# Design review: a nanobody against a PadR-family transcriptional regulator

The starting design was a 120-residue nanobody (VHH), modelled with its CDR2 and CDR3 against the β-strands of a PadR-family DNA-binding transcriptional regulator. All structures and binding outcomes described here are computed predictions, not measurements.

Target sequence: MSSAKLLKGTLQTIILKLLEDQDRMYGYEITQRVRELSGGEFNLTEGALYPALHKLEAEGLLETSTELVDGRIRKYYSLSSQGKGEVKTKMNEAATFIEKLQLVLNLKPTVSCTH

Starting nanobody: QLQLVESGGGLVQPGGSLRLSCEASGFTVSLNNLGWYRQAPGKQRELVAYIDSKGTTDYADSVKGRFTISRDNAKNTVYLQMNSLRPEDTAIYYCAKEYFKGDEAGSEYWGKGTPVTVSS

Predicted complex (target, then binder):
């Protein structure tokens, strides 16, 4: 199973976190940044990325802007005011999900006397 | 039945001005993104001016400061005011409705174009 399929449940949170760290990004930049941060393990497809971006925009968490780049209009995404306010909540939800998934799958590390 | 009809082209001397109009039907200009393009003989069609649904505008470097895109929402019309015209502005000018597939705009509806000739 590819890492991309496991990412799908958290992709919106990842997008919001990346845009908290940078003022704006276009879609390709988002794919490259995820690939960089994951050491090459997470390779987002257009089929996964753009529906997530569109859903976040429809929910009012992202806003878009446009710029003429090399003779073509490029769309950038940034956090809306509402999106900036929700990043922490979304991060906490993701952290809770990961913790609970570890418990269900019996993957939670045991406490150790060493580092 | 989406349509875009350009008008206002003509023959003008260098340094002159023209105002192009693009009347839209079948969709609302203020809710959409529109661009003005031009195509000179033997050259590829190029974007010269753009207005998005929020009213934000942008221009190609070759026309920045000389051309102004605007819209009149009551008339459902987009305009291109072209000032300080130069012979290299000679082209057929097209209005287009823009859409995004991924990060970049494509154009999905074109008018028939309006010719502009700048010569002494």
């Amino acid at each position: 199973m590819s890492s991309a399929k496991l990412l799908k449940g958290t992709l919106q949170t990842i997008i919001l976190k990346l845009l908290e760290d940078q003022d704006r990004m276009y879609g390709y930049e988002i794919t490259q940044r995820v690939r960089e941060l994951s050491g090459g393990e997470f390779n987002l497809t257009e089929g996964a990325l753009y529906p997530a971006l569109h859903k976040l925009e429809a929910e009012g968490l992202l806003e878009t802007s446009t710029e003429l780049v090399d003779g073509r209009i490029r769309k950038y995404y940034s956090l809306s005011s509402q999106g900036k306010g929700e990043v922490k909540t979304k991060m906490n939800e993701a952290a809770t999900f990961i913790e609970k998934l570890q418990l269900v799958l019996n993957l939670k590390p045991t406490v150790s006397c060493t580092h | 039945q989406l349509q875009l009809v350009e008008s206002g082209g003509g023959l003008v001397q260098p340094g002159g001005s023209l105002r192009l109009s693009c009347e839209a039907s079948g969709f609302t200009v203020s809710l959409n993104n529109l661009g003005w393009y031009r195509q000179a003989p033997g050259k590829q069609r190029e974007l010269v001016a753009y207005i998005d649904s929020k009213g934000t505008t942008d221009y190609a470097d070759s026309v920045k400061g000389r051309f102004t895109i605007s819209r009149d929402n009551a008339k459902n019309t987009v305009y291109l005011q072209m000032n300080s015209l130069r012979p290299e502005d000679t082209a057929i000018y097209y209005c287009a409705k823009e859409y995004f597939k991924g990060d970049e705009a494509g154009s999905e509806y074109w008018g028939k174009g309006t010719p502009v000739t700048v010569s002494s």

Residues are numbered sequentially along each chain, without an antibody numbering scheme.

CDR3 ran alongside a target strand, with backbone hydrogen bonds joining binder D103 to target K75 and binder A105 to target I73. D103 also reached target Y26, G27, Y28 and Y50, while binder E104 formed a salt bridge with target R74. Binder F100 lay against target T66, I73 and K75.

In CDR2, the binder's own Y50 rested on target T66 and I73. Binder D52 hydrogen-bonded to target T66, and binder K54 and D58 to the backbone of target T64 and L68, respectively. Framework residue L47 touched target L68 and I73.

## Round 1: E104->W

The CDR3 mutation E104->W scored far above the starting design and became the incumbent, the running best. Glutamate had leaned on target R72 and paired with R74. Tryptophan gave up the salt bridge but spread across target V69, R72, I73 and R74. Binder D103 also gained contact with target R74, while binder L47 lost target L68. The broad indole ring probably suits this patch because arginines offer flat guanidinium groups and long aliphatic stems to lie against.

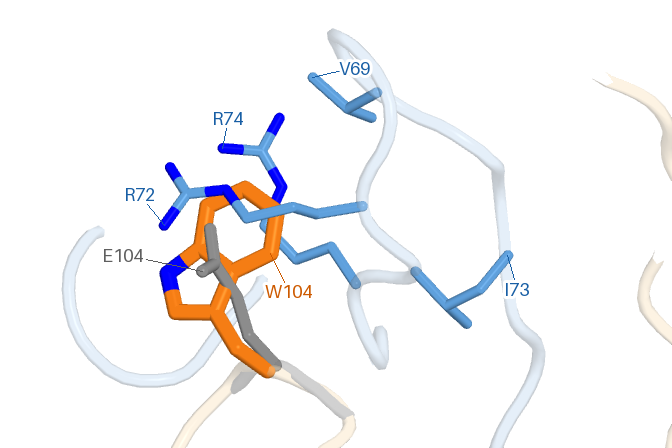
E104->W, with the old side chain in gray, the new one in orange, and target V69, R72, I73 and R74 in blue. The close-ups each come from a single predicted structure, whose polar contacts are dashed; a bond that most other predictions lack is treated as absent in the text.

## Round 2: Y50->H, Y59->R, F100->Y, D103->N

Together, Y50->H, Y59->R, F100->Y and D103->N ranked far lower than the incumbent. No reliable complex emerged, leaving only the old contacts to interpret. Binder D103 had hydrogen-bonded to the backbone of target G27 and Y28, which a neutral amide may do less well. Both binder rings over target T66 and I73 changed too, whereas Y59 had only grazed target L68. No single mutation can be blamed.

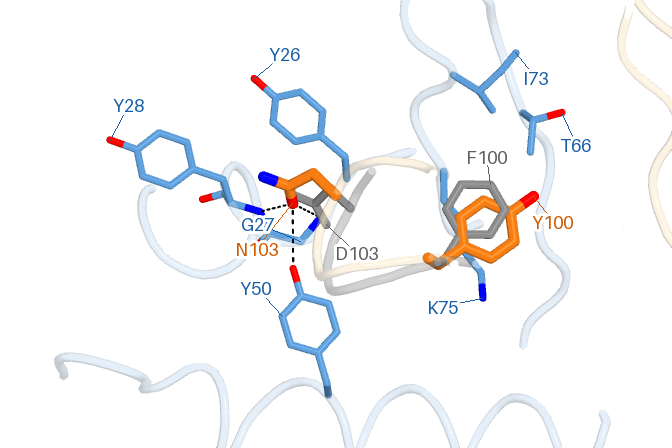
D103->N and F100->Y, shown with target Y26, G27, Y28, Y50, T66, I73 and K75.

## Round 3: Y50->T, K54->S, F100->V, G102->Q

The combination of Y50->T, K54->S, F100->V and G102->Q was strongly disfavored by the calculation, and its placement was uncertain. Small branched side chains replaced the rings covering target T66 and I73, plausibly leaving that surface exposed. Binder K54 had bonded to the backbone of target T64, and G102 had lightly touched target Y50, so those mutations may also have contributed.

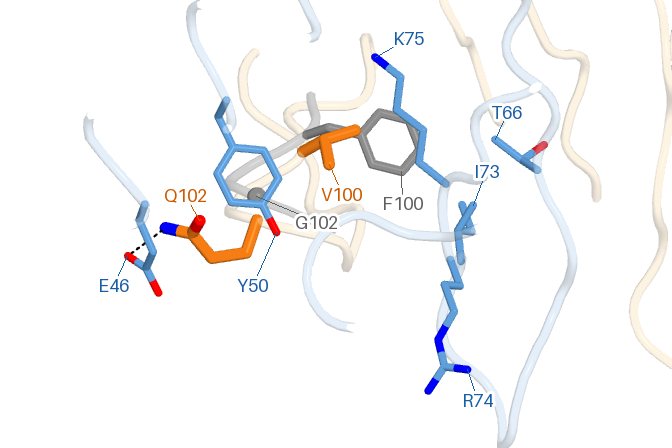
F100->V and G102->Q beside target E46, Y50, T66, I73, R74 and K75.

## Round 4: F100->E

On its own, F100->E scored far below the incumbent. Phenylalanine had covered target T66, I73 and K75, but the glutamate variant could not be placed with confidence. Although the nearby lysine might seem to invite an acid, the result suggests that nonpolar coverage matters more here than a possible charge pair.

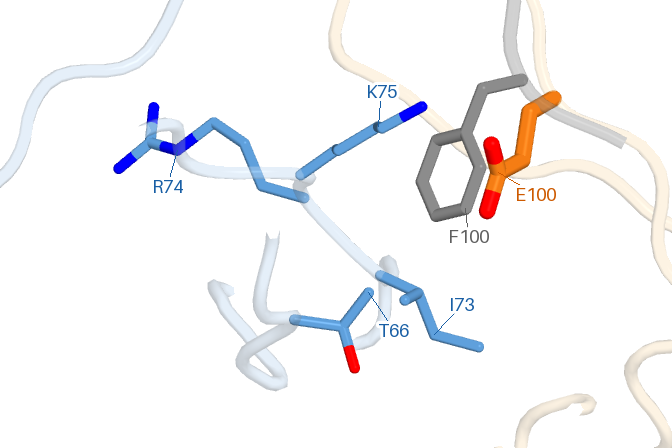
F100->E with target T66, I73, R74 and K75.

## Round 5: W104->L

With W104->L, the modelled interface deteriorated sharply. Tryptophan had spanned target V69, R72, I73 and R74, and leucine yielded no dependable binding geometry. Hydrophobicity alone therefore seems insufficient at this position. A short, branched side chain probably lacks the reach and flat face of the indole.

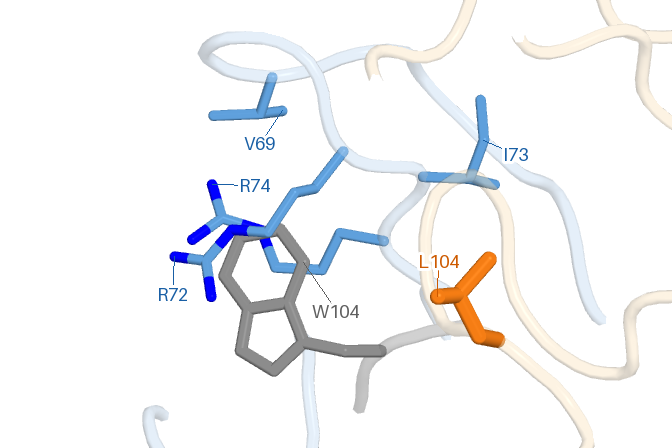
W104->L, overlaid on the earlier design's pose, with target V69, R72, I73 and R74.

## Round 6: A105->V

The A105->V variant ranked far lower than the incumbent. Like alanine, valine touched target I73 and kept the backbone hydrogen bond to it, but binder F100 lost its own contact with I73. The added bulk may have kept the ring away from their shared partner. A mutation can preserve its own contacts and still disturb a neighbor's.

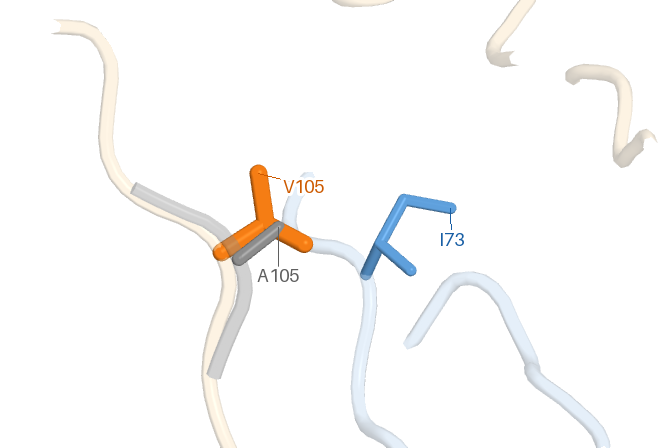
A105->V next to target I73.

## Round 7: Y50->P

In CDR2, Y50->P scored below the incumbent. Tyrosine had lain across target T66 and I73, whereas proline reached only I73. Elsewhere, binder L47 regained target L68 and binder E98 met target I73. These additions apparently did not make up for removing the ring from T66.

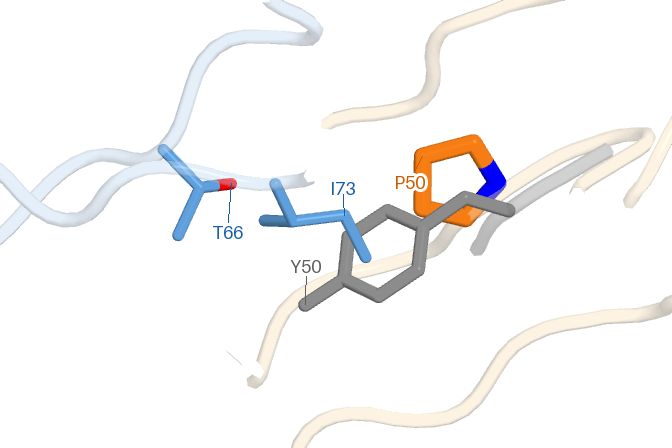
Binder Y50->P with target T66 and I73.

## Round 8: F100->R

F100->R was heavily disfavored by the calculation. No trustworthy pose showed what became of the phenylalanine's contacts with target T66, I73 and K75. Arginine would bring positive charge close to target R74 and K75, but glutamate had also fared badly. The simpler inference is that this site prefers a nonpolar ring to either charge.

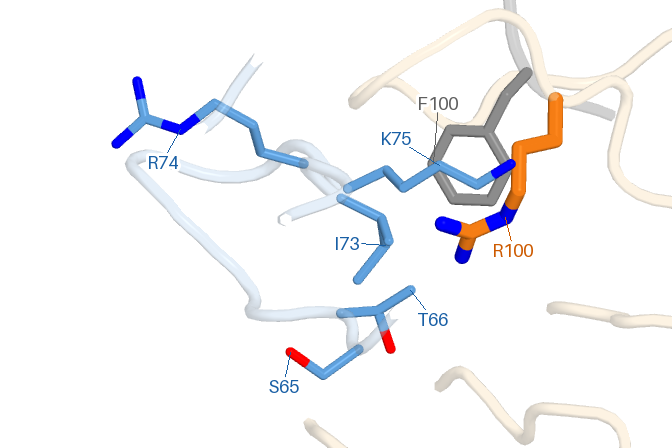
F100->R, superimposed on the earlier design's pose, with target S65, T66, I73, R74 and K75.

## Round 9: D103->L

The mutation D103->L ranked far lower than the incumbent and left the complex poorly defined. Aspartate had nestled against target Y26, G27, Y50 and R74, hydrogen-bonding to target Y50 and the backbone of G27 and Y28. Those backbone groups lie at the start of a helix, where exposed amides commonly welcome a carboxylate. Leucine's side chain cannot accept hydrogen bonds, which likely explains the loss.

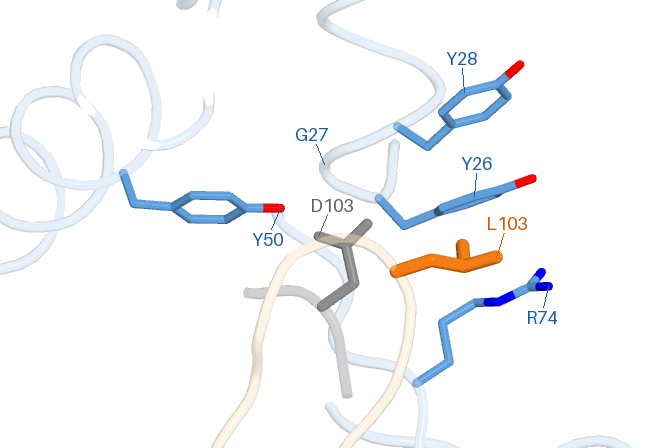
D103->L among target Y26, G27, Y28, Y50 and R74.

## Round 10: L34->M, S53->Y, W104->L, A105->S

A variant carrying L34->M, S53->Y, W104->L and A105->S scored far below the incumbent, without a credible docked arrangement. Binder L34 and S53 had made no consistent target contact, while A105 had sat against target I73. W104->L had already been very costly alone and could account for this result, so little can be inferred about the other mutations.

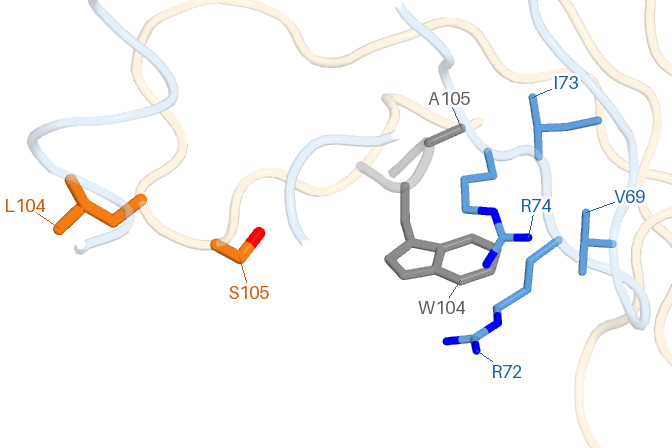
W104->L and A105->S, laid onto the earlier design's pose, with target V69, R72, I73 and R74.

## Round 11: Y50->L

Under the binder mutation Y50->L, the modelled interface deteriorated greatly. Leucine kept contact with target I73 but lost T66. New contacts formed from binder L47 to target L68 and binder D52 to target T66, along with a salt bridge from binder K54 to target E63. As with proline, gains elsewhere seemed unable to replace the ring. The contacts do not explain why leucine fared worse than proline.

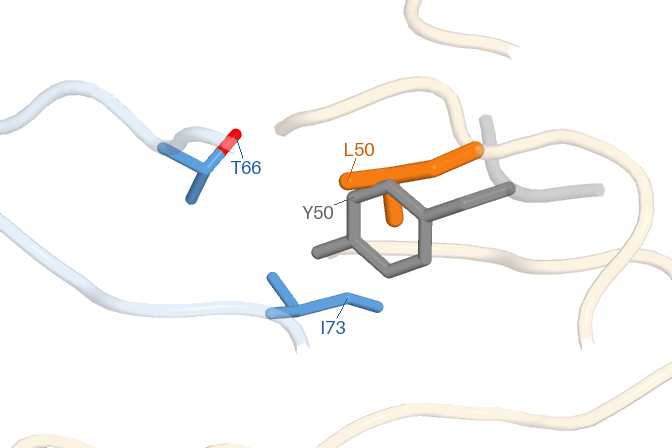
Binder Y50->L beside target T66 and I73.

## Round 12: Y50->F, K54->N, F100->Y, W104->V

Introduced together, Y50->F, K54->N, F100->Y and W104->V ranked far lower than the incumbent. The pose was too uncertain to assign new contacts. Given the leucine result at 104, valine was probably too small for the patch around target V69 and R72. However, the mutations facing target T64, T66 and I73 cannot be separated from it.

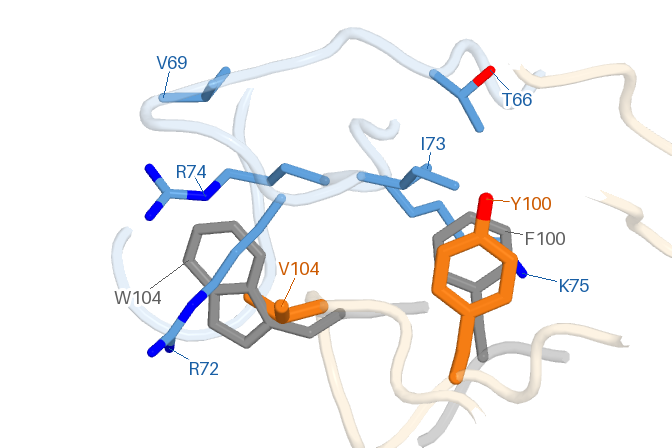
F100->Y and W104->V with target T66, V69, R72, I73, R74 and K75.

## Round 13: Y99->R

Y99->R scored above the incumbent and was carried forward alongside W104. Neither tyrosine nor arginine at this CDR3 position made persistent contact with the target, so the contacts do not explain the gain. An effect on loop conformation or overall charge is possible.

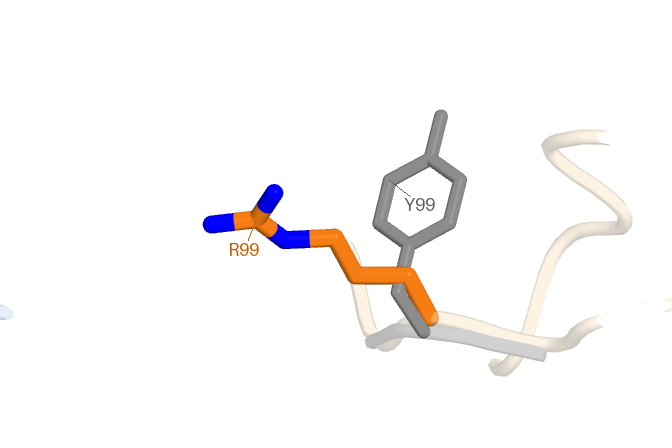
Y99->R, with no target residue near enough to be drawn.

## Round 14: V29->I, N32->S, W104->L, A105->S

The set V29->I, N32->S, W104->L and A105->S was strongly disfavored against the new incumbent and produced no convincing complex. Binder V29 and N32, both in CDR1, had not steadily engaged the target. Removing the indole from target V69, R72, I73 and R74 was again the likeliest cause, though a polar serine beside target I73 may have added to it.

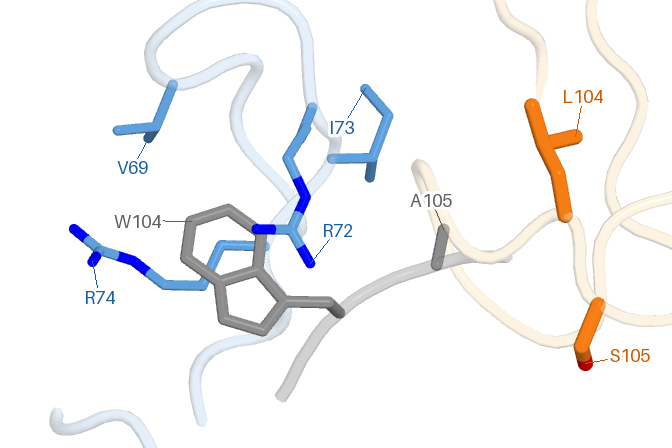
W104->L and A105->S, placed on the earlier design's pose, near target V69, R72, I73 and R74.

## Round 15: G102->I

G102->I ranked far lower than the incumbent. Glycine had only brushed target Y50. Isoleucine pressed against both target E46 and Y50, while binder D103 lost contact with target R74. Glycine permits backbone angles that β-branched residues resist, so the added contact may have come at the price of distorting CDR3 next to D103.

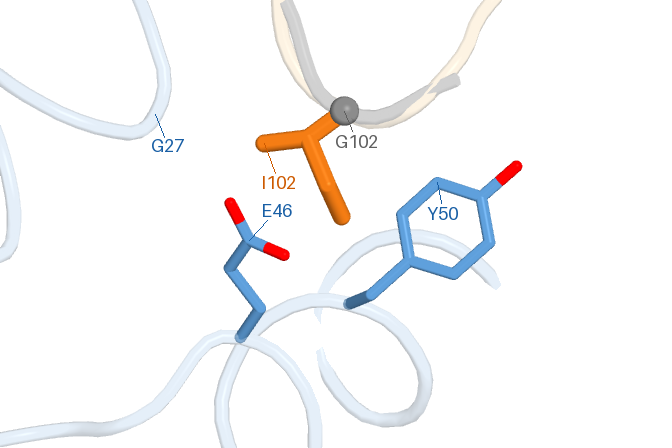
G102->I with target G27, E46 and Y50.

## Round 16: N33->L, L34->M, G106->E, E108->D

With N33->L, L34->M, G106->E and E108->D, the modelled interface improved, and all four mutations entered the incumbent. In CDR1, asparagine 33 had lacked a stable target contact, but leucine reached target I73. Binder Y50 also gained hydrogen bonds to the backbone and side chain of target T66, with additional packing there. Binder positions 34, 106 and 108 had no regular target contact before or after. A fuller nonpolar enclosure of I73 is a plausible explanation, but N33->L was never tested alone, so the credit belongs to the group.

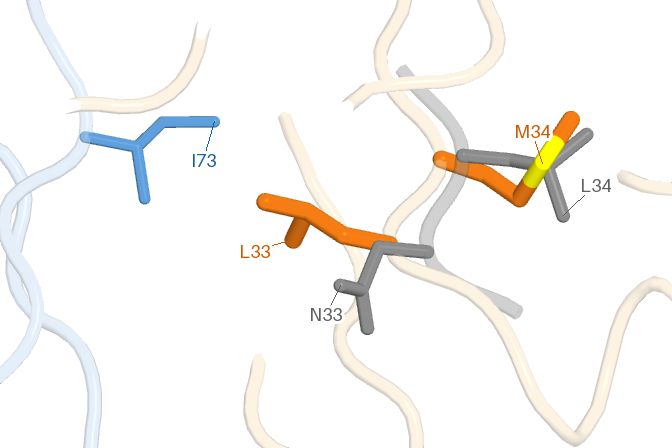
N33->L and L34->M, shown with target I73.

## Round 17: Y50->F

The binder mutation Y50->F scored about level with the incumbent, which was retained. Phenylalanine preserved tyrosine's packing against target T66, E67, L68 and I73 but lost its hydrogen bonds to T66 and E67. Binder K54 also lost a hydrogen bond to target T64, while binder L47 and E98 gained contacts with target R72 and I73, respectively. Read alongside proline and leucine, this suggests that the ring matters more than its hydroxyl.

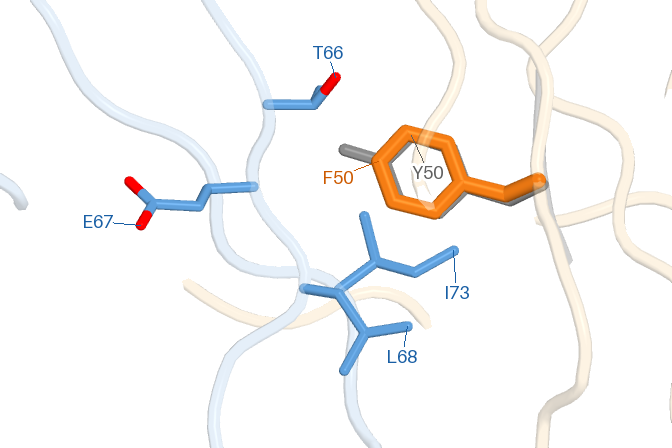
Binder Y50->F against target T66, E67, L68 and I73.

## The final design

The best design was the one from round 16, which ranked far higher than the start and had a confidently predicted interface. It carried E104->W, Y99->R, N33->L, L34->M, G106->E and E108->D.

Final nanobody: QLQLVESGGGLVQPGGSLRLSCEASGFTVSLNLMGWYRQAPGKQRELVAYIDSKGTTDYADSVKGRFTISRDNAKNTVYLQMNSLRPEDTAIYYCAKERFKGDWAESDYWGKGTPVTVSS

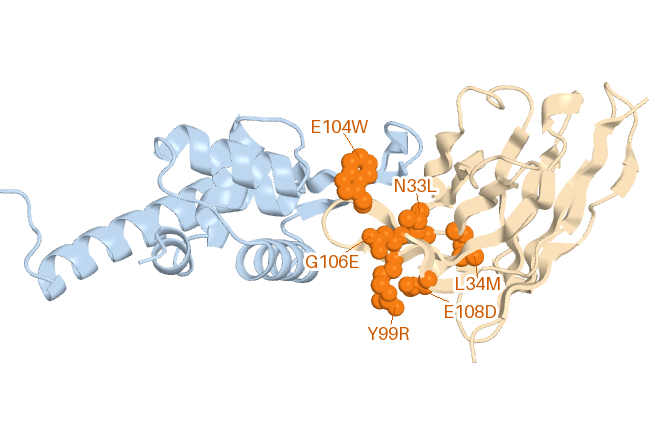
The whole final complex, with the target in pale blue, the binder in pale orange, and side chains that differ from the start as orange spheres.

## What this target wants from a binder

The predictions favor a CDR3 that pairs its backbone with target I73 and K75, together with nonpolar side chains around I73. On the binder, they favor tryptophan at 104 across target V69 and the arginines, phenylalanine at 100, and either tyrosine or phenylalanine at 50 over target T66. The preferred polar anchor is aspartate at 103, bonded to target Y50 and the backbone of G27 and Y28. Small residues suit the positions beside it and the tryptophan: glycine at 102 and alanine at 105.

Binder R99 was favored for reasons the contacts do not reveal, and L33 only as part of a group. Binder L47, D52, K54 and D58 supplied further contacts along the strands, but none was tested alone.

The calculations argue against aliphatic replacements for the rings at binder positions 50 and 104, either charge at 100, a nonpolar side chain at 103, and branched bulk at 102 or 105. Extra contacts elsewhere did not rescue the variants that made such changes.